Biochemist: The target is a bacterial nuclear transport factor 2 family protein, and the binder is a nanobody.

Target sequence: MPENNNPNEIQILKALSAAWDQTLASNDAEAIDRFMADDWAIVSEHGAMTKEKFLAMVASGDLTHETFKGEIISVRQYGEVAVLSGRVKNNGHYKSQPFSSDEWTTDVFVKRNGTWLCVHSHITAVKPA

Starting nanobody: EVQLVESGGGLVQPGGSLRLSCAASGFTLKVLLMSWVRQAPGKGLEWVSYITFNGDYINYADSVKGRFTISRDNSKNTLYLQMNSLRAEDTASYYCARLVVDGILRFVWGQGTLVTVSS

A model of the two together, with the target as the first chain:
Amino acid sequence: MPENNNPNEIQILKALSAAWDQTLASNDAEAIDRFMADDWAIVSEHGAMTKEKFLAMVASGDLTHETFKGEIISVRQYGEVAVLSGRVKNNGHYKSQPFSSDEWTTDVFVKRNGTWLCVHSHITAVKPA
Amino acid sequence: EVQLVESGGGLVQPGGSLRLSCAASGFTLKVLLMSWVRQAPGKGLEWVSYITFNGDYINYADSVKGRFTISRDNSKNTLYLQMNSLRAEDTASYYCARLVVDGILRFVWGQGTLVTVSS
């Protein structure tokens, strides 16, 4: 097996991802913040968004989730970097407009001072069969 | 002042069952996730199971799936691990751990309870 895969770290990363999903579903911007590096950004079909802008939308109530359900497909560790691939189904409201999404996700985590933080997320809409 | 205390360990024969409990006290910190981690004699840590605080996400190590069940009672601030069909390889010190917000994310650990599975 590759020496870059540490089973204990893999389970820690899965636990962090599950806890982060729970915070997104709770709309708790302060808790969500704790999983993200200061320079985190997300890229989607709508472009790039900084951590600061994302959290401001959550804190103001402009973005809310009623459900946020993630499934981890794989976790790959490369030393102090890890790549988590998954699928997220969610629904909520953006500026009072309802949305529902089904997305392939990639989250890149970096270990800093013993703590894994997400530095980048990328989402792609799941294509209907 | 934040303390996690495990209980329910002991000596049991193969095929037997034990129920571990983890009582938390002194917790004013936001808890995001609770888990069981074990360490067999001479081995490293193995993450056995976790459950998010609200119960929406549960995971098990492959080695225990179908035999162990994690649960929690948030009103009693207690985490449980029901262990059935125990095997010699389940012999370990079992620790509970909580992912909390304390400025940063960190795990708070208990002192452990010993489970010995032997004929």
């Amino acid at each position: 097996m590759p020496e870059n895969n540490n089973p204990n770290e893999i389970q820690i990363l899965k636990a962090l991802s599950a806890a982060w999903d729970q915070t997104l579903a709770s709309n708790d911007a302060e808790a969500i913040d704790r999983f993200m590096a200061d320079d985190w950004a997300i890229v989607s079909e709508h472009g790039a968004m900084t951590k600061e802008k994302f959290l401001a939308m959550v804190a103001s109530g402009d973005l809310t989730h009623e459900t946020f359900k993630g499934e981890i497909i794989s976790v790959r560790q490369y030393g102090e970097v890890a790549v988590l691939s998954g699928r997220v189904k969610n629904n909520g409201h953006y500026k009072s407009q309802p949305f529902s999404s089904d997305e392939w996700t990639t989250d890149v985590f970096v270990k800093r001072n013993g703590t894994w933080l997400c530095v980048h997320s990328h989402i792609t809409a799941v294509k209907p069969a | 002042e934040v303390q996690l205390v495990e209980s329910g360990g002991g000596l049991v024969q193969p095929g037997g069952s034990l129920r571990l409990s983890c009582a938390a006290s002194g917790f004013t910190l936001k808890v995001l996730l609770m888990s069981w981690v074990r360490q067999a004699p001479g081995k490293g840590l193995e993450w056995v199971s976790y459950i998010t605080f609200n119960g929406d996400y549960i995971n098990y190590a492959d080695s225990v799936k179908g035999r162990f069940t994690i649960s929690r009672d948030n009103s009693k601030n207690t985490l449980y691990l029901q262990m059935n069909s125990l095997r010699a390889e389940d012999t370990a010190s079992y620790y509970c751990a909580r992912l909390v917000v304390d400025g940063i994310l960190r795990f708070v650990w208990g002192q452990g309870t010993l489970v010995t599975v032997s004929s």

How does this design sit?

Structural biologist: It lies across a mostly helical face. Every structure and outcome here comes from computation, not measurement, and numbering runs sequentially along each chain, with no antibody scheme.

In CDR1, Lys30 forms a salt bridge with target Asp28, Leu32 rests against target Thr23 and Phe35, and Leu33 covers target Ala15 and Ala19. Framework Trp47 meets target Gln11 and Ile12. CDR2 runs along target Lys14, Ala18 and Gln22, while CDR3 reaches target Leu16, Arg34 and Phe35.

Biochemist: What happens with L33F+Y50F+L105Q, one mutation in each CDR?

Structural biologist: It ranks far worse, and no reliable pose emerges. Binder Leu33 and Tyr50 originally face small target alanines, and Leu105 lies against target Arg34 and Phe35. Crowding at 33 or polarity at 105 could be responsible, but the three mutations cannot be separated.

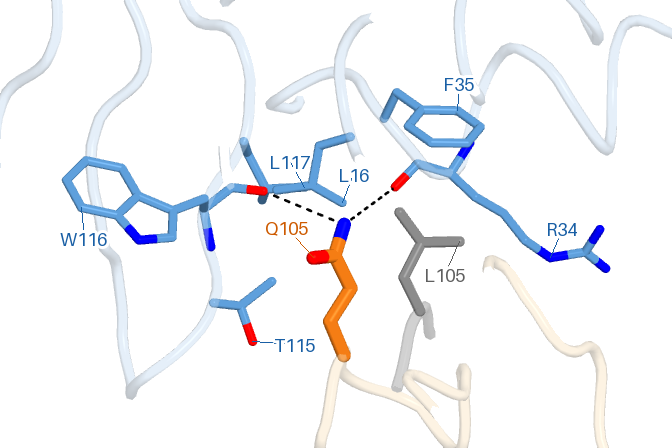
L105Q near target Leu16, Arg34 and Phe35, with the old side chain gray, the new one orange and target residues blue. Throughout, dashed lines are the polar contacts of just the one model drawn; the discussion ignores those that don't recur across predictions.

Biochemist: And G103D, in CDR3?

Structural biologist: The predicted effect is positive, so this becomes the baseline. Position 103 keeps its backbone hydrogen bond to target Arg34, binder Asp102 adds another, and binder Leu32 now reaches target Ala19. No salt bridge appears, so replacing a flexible glycine may simply steady the loop.

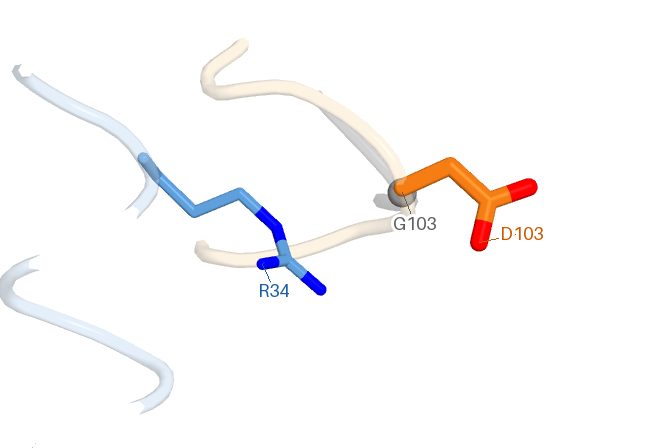
G103D beside target Arg34.

Biochemist: What about L105F, in the same loop?

Structural biologist: It is far inferior by the score. The leucine fits against target Arg34 and Phe35, whereas phenylalanine leaves the complex without a dependable model. The rigid ring may not suit the leucine's spot, though no contacts are available to show it.

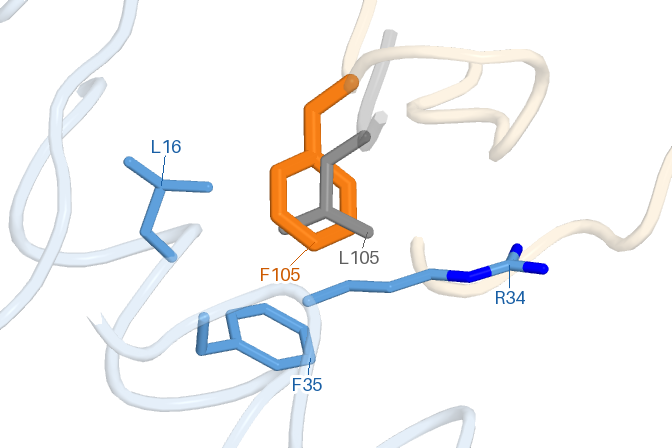
L105F with target Leu16, Arg34 and Phe35.

Biochemist: How does N54D+Y57H+D102S fare, across CDR2 and CDR3?

Structural biologist: It ranks about the same, and the baseline stays. Binder Asp54 loses the side-chain hydrogen bond to target Gln22 but keeps the backbone one. His57 still touches target Ala18, without the tyrosine's bonds to target Asp21 and the backbone of Phe68 and Gly70. Ser102 retains the backbone bond to target Arg34. The lost bonds seem to contribute little overall.

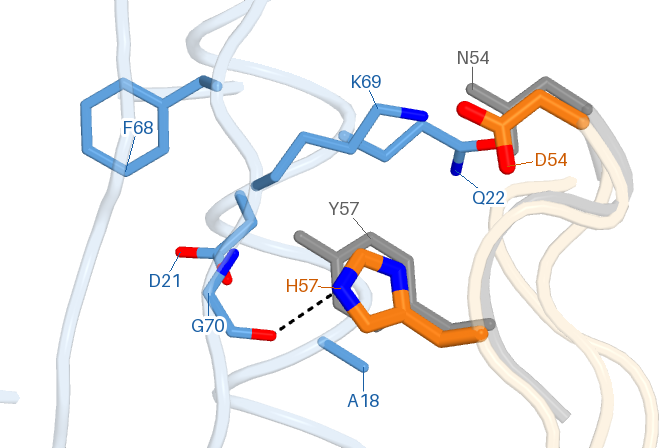
Y57H and N54D near target Ala18, Asp21 and Gln22.

Biochemist: And Y50F+Y57S+D102G, in those same loops?

Structural biologist: That is expected to enhance affinity, and all three are carried into the new baseline. Binder Phe50 gives up the hydrogen bond to the backbone of target Lys14 but covers Lys14, Ala15 and now Ala18, a surface suited to a nonpolar ring. Ser57 sheds the tyrosine's bonds and only grazes target Ala18, while Gly102 keeps the backbone bond to target Arg34. No single mutation can take the credit.

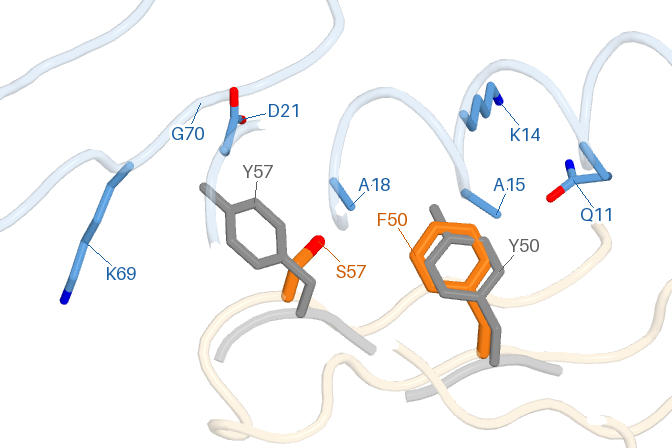
Y50F and Y57S near target Lys14, Ala15, Ala18 and Asp21.

Biochemist: What does L105Y do in CDR3?

Structural biologist: It ranks better and joins the baseline. Where leucine meets target Arg34 and Phe35, tyrosine lies against target Leu16, Phe35 and Thr115 and hydrogen-bonds to the backbone of Trp116. Binder Leu99 gains contact with target Phe35, and binder Val101 with target Ala31 and Arg34. Given the phenylalanine result, I infer that the hydroxyl anchors the ring, although the two variants have different backgrounds.

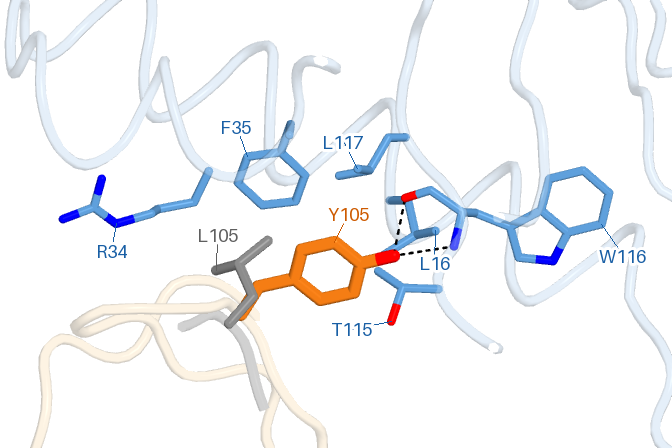
L105Y among target Leu16, Phe35, Thr115 and Trp116.

Biochemist: How about D56Y, in CDR2?

Structural biologist: The ranking hardly moves, so it is not kept. The aspartate only brushes target Lys69, and tyrosine rests against it. This extra contact at the edge apparently adds little.

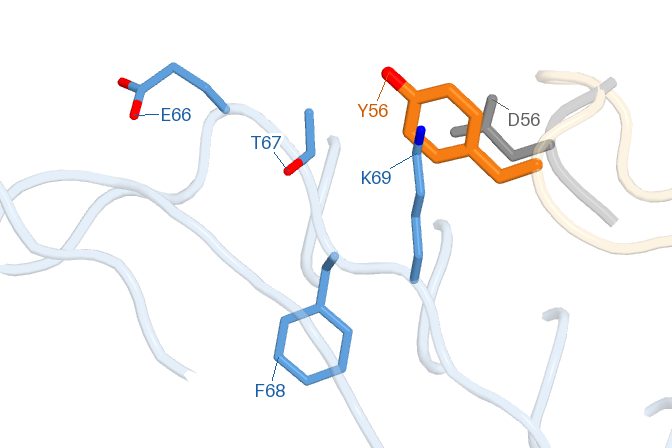
D56Y beside target Lys69.

Biochemist: And L32Y, in CDR1?

Structural biologist: This is predicted to diminish binding sharply, and the placement becomes uncertain. Binder Leu32 nestles among target Ala19, Thr23 and Phe35, with its backbone bonded to target Gln22. Tyrosine is probably too large for that space.

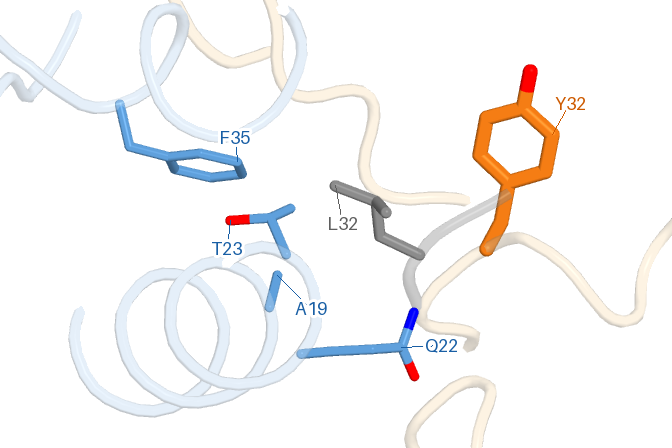
L32Y laid onto the earlier design's pose, with target Ala19, Gln22, Thr23 and Phe35.

Biochemist: What comes of L32T+N59D+L99P, spread over the three CDRs?

Structural biologist: It ranks far worse, with no trustworthy pose. In the baseline, binder Leu32 and Leu99 share target Ala19 and Phe35, Leu99 also meets target Leu16, and binder Asn59 hydrogen-bonds to target Gln11. Threonine offers less nonpolar surface, aspartate adds charge and proline constrains the backbone. Any of these might contribute.

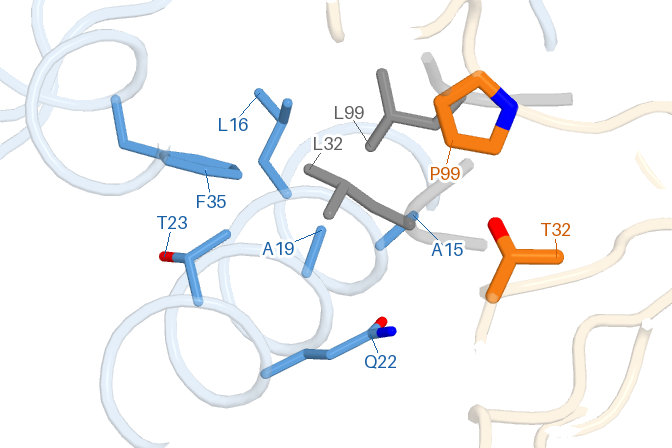
L32T and L99P near target Leu16, Ala19, Thr23 and Phe35.

Biochemist: What about D103L, in CDR3?

Structural biologist: The predicted effect is neutral, and Asp103 stays. Leucine makes the same backbone bond to target Arg34, which suggests the negative charge is dispensable.

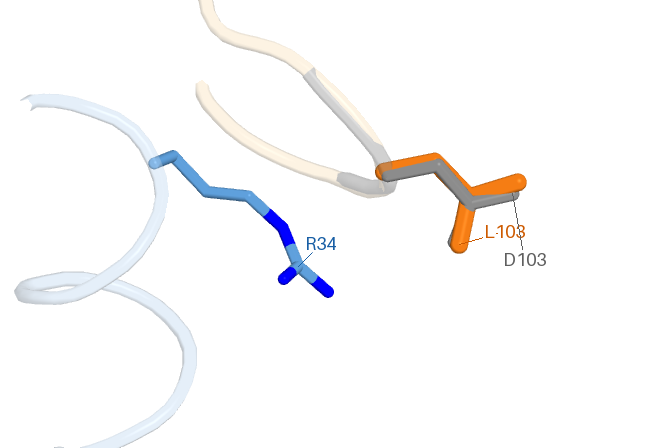
D103L beside target Arg34.

Biochemist: And D103Y?

Structural biologist: It is level by the score and is not adopted. The backbone bond to target Arg34 persists. Three very different side chains behave alike, consistent with the earlier gain coming from the removal of glycine.

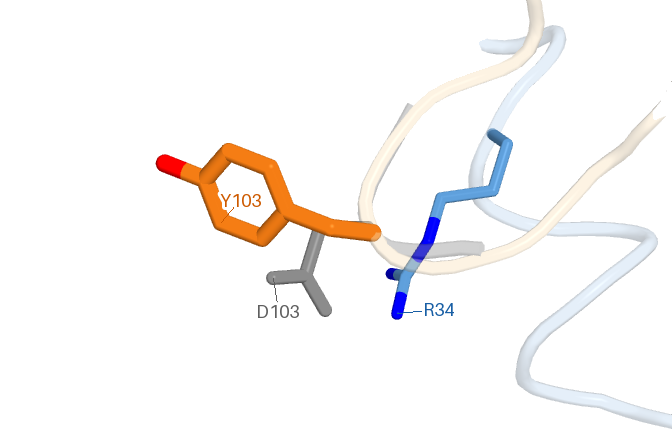
D103Y beside target Arg34.

Biochemist: How does F53Y do, in CDR2?

Structural biologist: No real change in affinity is expected, so Phe53 remains. Both residues bond to target Gln22 through their backbone, and the added hydroxyl finds no target partner.

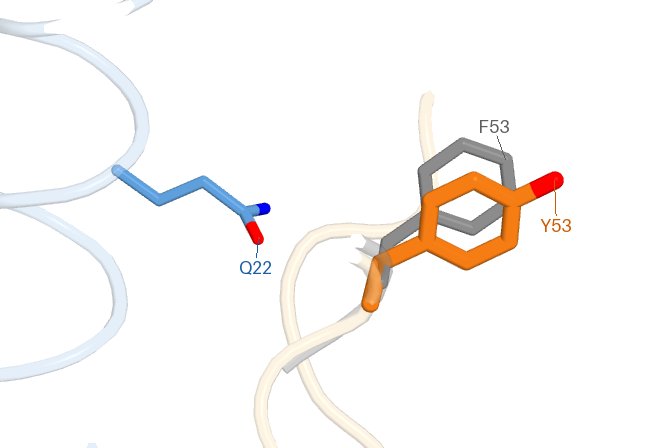
F53Y beside target Gln22.

Biochemist: What about L32S, in CDR1?

Structural biologist: The predicted effect is strongly negative. Serine loses the leucine's contacts with target Ala19, Thr23 and Phe35 and only skims Gln22, while binder Leu99 loses target Leu16. New contacts from binder Lys30 to target Asp28 and binder Val101 to target Phe35 do not compensate. Taken with the tyrosine result, this suggests the site needs a medium-sized nonpolar side chain.

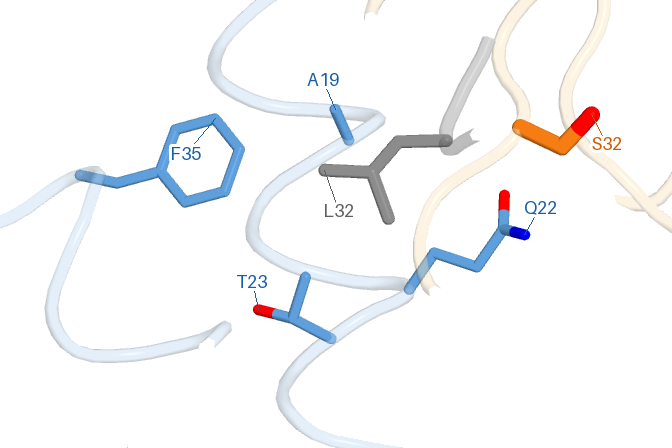
L32S with target Ala19, Gln22, Thr23 and Phe35.

Biochemist: And L99N, in CDR3?

Structural biologist: It ranks far worse. Leucine covers target Leu16, Ala19 and Phe35, but asparagine holds no lasting contact. Binder Lys30 also loses its salt bridge, and binder Leu32 leaves target Thr23 and Phe35, although binder Asp56 and Ile104 pick up target Lys69 and Leu16, respectively. A polar amide on this greasy patch seems to unsettle the wider interface.

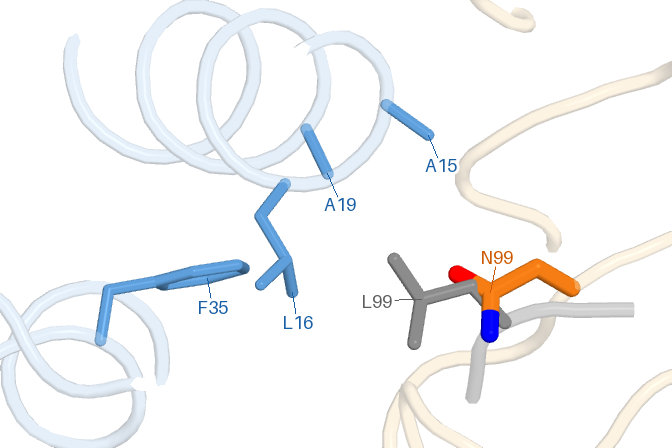
L99N with target Ala15, Leu16, Ala19 and Phe35.

Biochemist: What happens with F50Y+I104G+Y105L, in CDR2 and CDR3?

Structural biologist: It is inferior by the score. Binder Tyr50 covers the same residues as phenylalanine, and position 104 remains marginal to target Arg34. Leu105 returns to target Arg34 and Phe35, giving up Leu16, Thr115 and the Trp116 bond. Binder Val101, Gly102 and Phe107 lose their links to target Ala31, Arg34 and Leu16, respectively. Losing Tyr105 plausibly explains much of this, given its earlier gain alone, but the other mutations may share the cost.

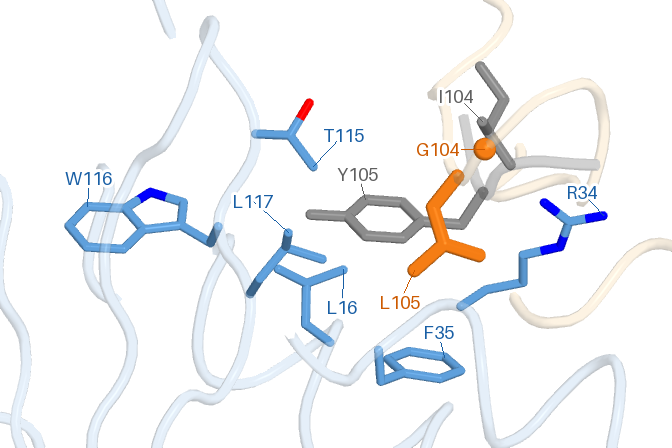
Y105L and I104G near target Leu16, Arg34, Phe35 and Trp116.

Biochemist: How about L33M+T52L+D56Y, in CDR1 and CDR2?

Structural biologist: A large drop in affinity is predicted, and the model cannot place the nanobody with confidence. In the baseline, binder Leu33 meets target Ala15, Thr52 meets target Ala18, and Asp56 brushes target Lys69. D56Y is neutral alone, so I suspect that a longer side chain at 33 or 52 crowds the helix.

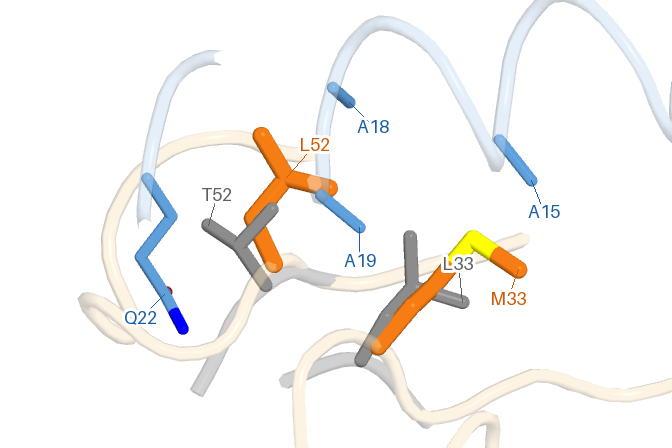
T52L and L33M laid onto the earlier design's pose, with target Ala15, Ala18, Ala19 and Gln22.

Biochemist: And K30N+V31L+F50L, in those same loops?

Structural biologist: It ranks far worse and yields no credible pose. Asn30 cannot make the lysine's salt bridge with target Asp28, and Leu50 removes the ring covering target Lys14, Ala15 and Ala18. Binder Val31 has only a glancing contact with target Gln22 to begin with. Which change matters most is unresolved.

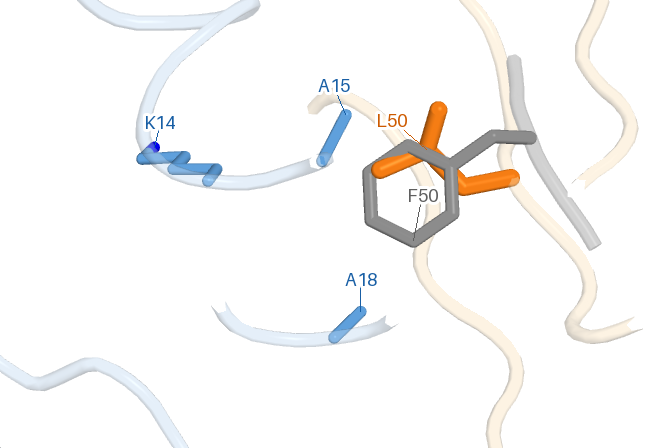
F50L with target Lys14, Ala15 and Ala18.

Biochemist: Which design comes out best overall?

Structural biologist: The one carrying Y50F+Y57S+D102G+G103D+L105Y. It ranks far better than the start, and its predicted interface is confident.

Final nanobody: EVQLVESGGGLVQPGGSLRLSCAASGFTLKVLLMSWVRQAPGKGLEWVSFITFNGDSINYADSVKGRFTISRDNSKNTLYLQMNSLRAEDTASYYCARLVVGDIYRFVWGQGTLVTVSS

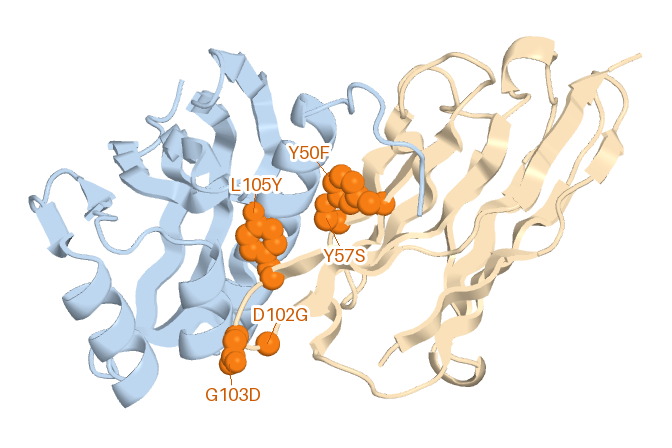
The final complex, with the target pale blue, the binder pale orange and side chains that differ from the start as orange spheres.

Biochemist: So what does this target want from a binder?

Structural biologist: The predictions favor a closely fitted nonpolar core, with binder Leu32 and Leu99 covering target Leu16, Ala19, Thr23 and Phe35. They favor tyrosine at binder position 105, reaching the backbone of target Trp116. An aromatic ring at 50, Leu33, Thr52 and the Lys30 salt bridge look worth keeping, though that evidence comes only from combined mutations.

Binder positions 53 and 54 hold target Gln22, and 102 and 103 hold target Arg34, largely through the backbone. These tolerate substitution, as do 56 and 57, although glycine is less favored at 103. The predictions argue against bulky or small polar residues at 32, a polar residue at 99, and phenylalanine at 105.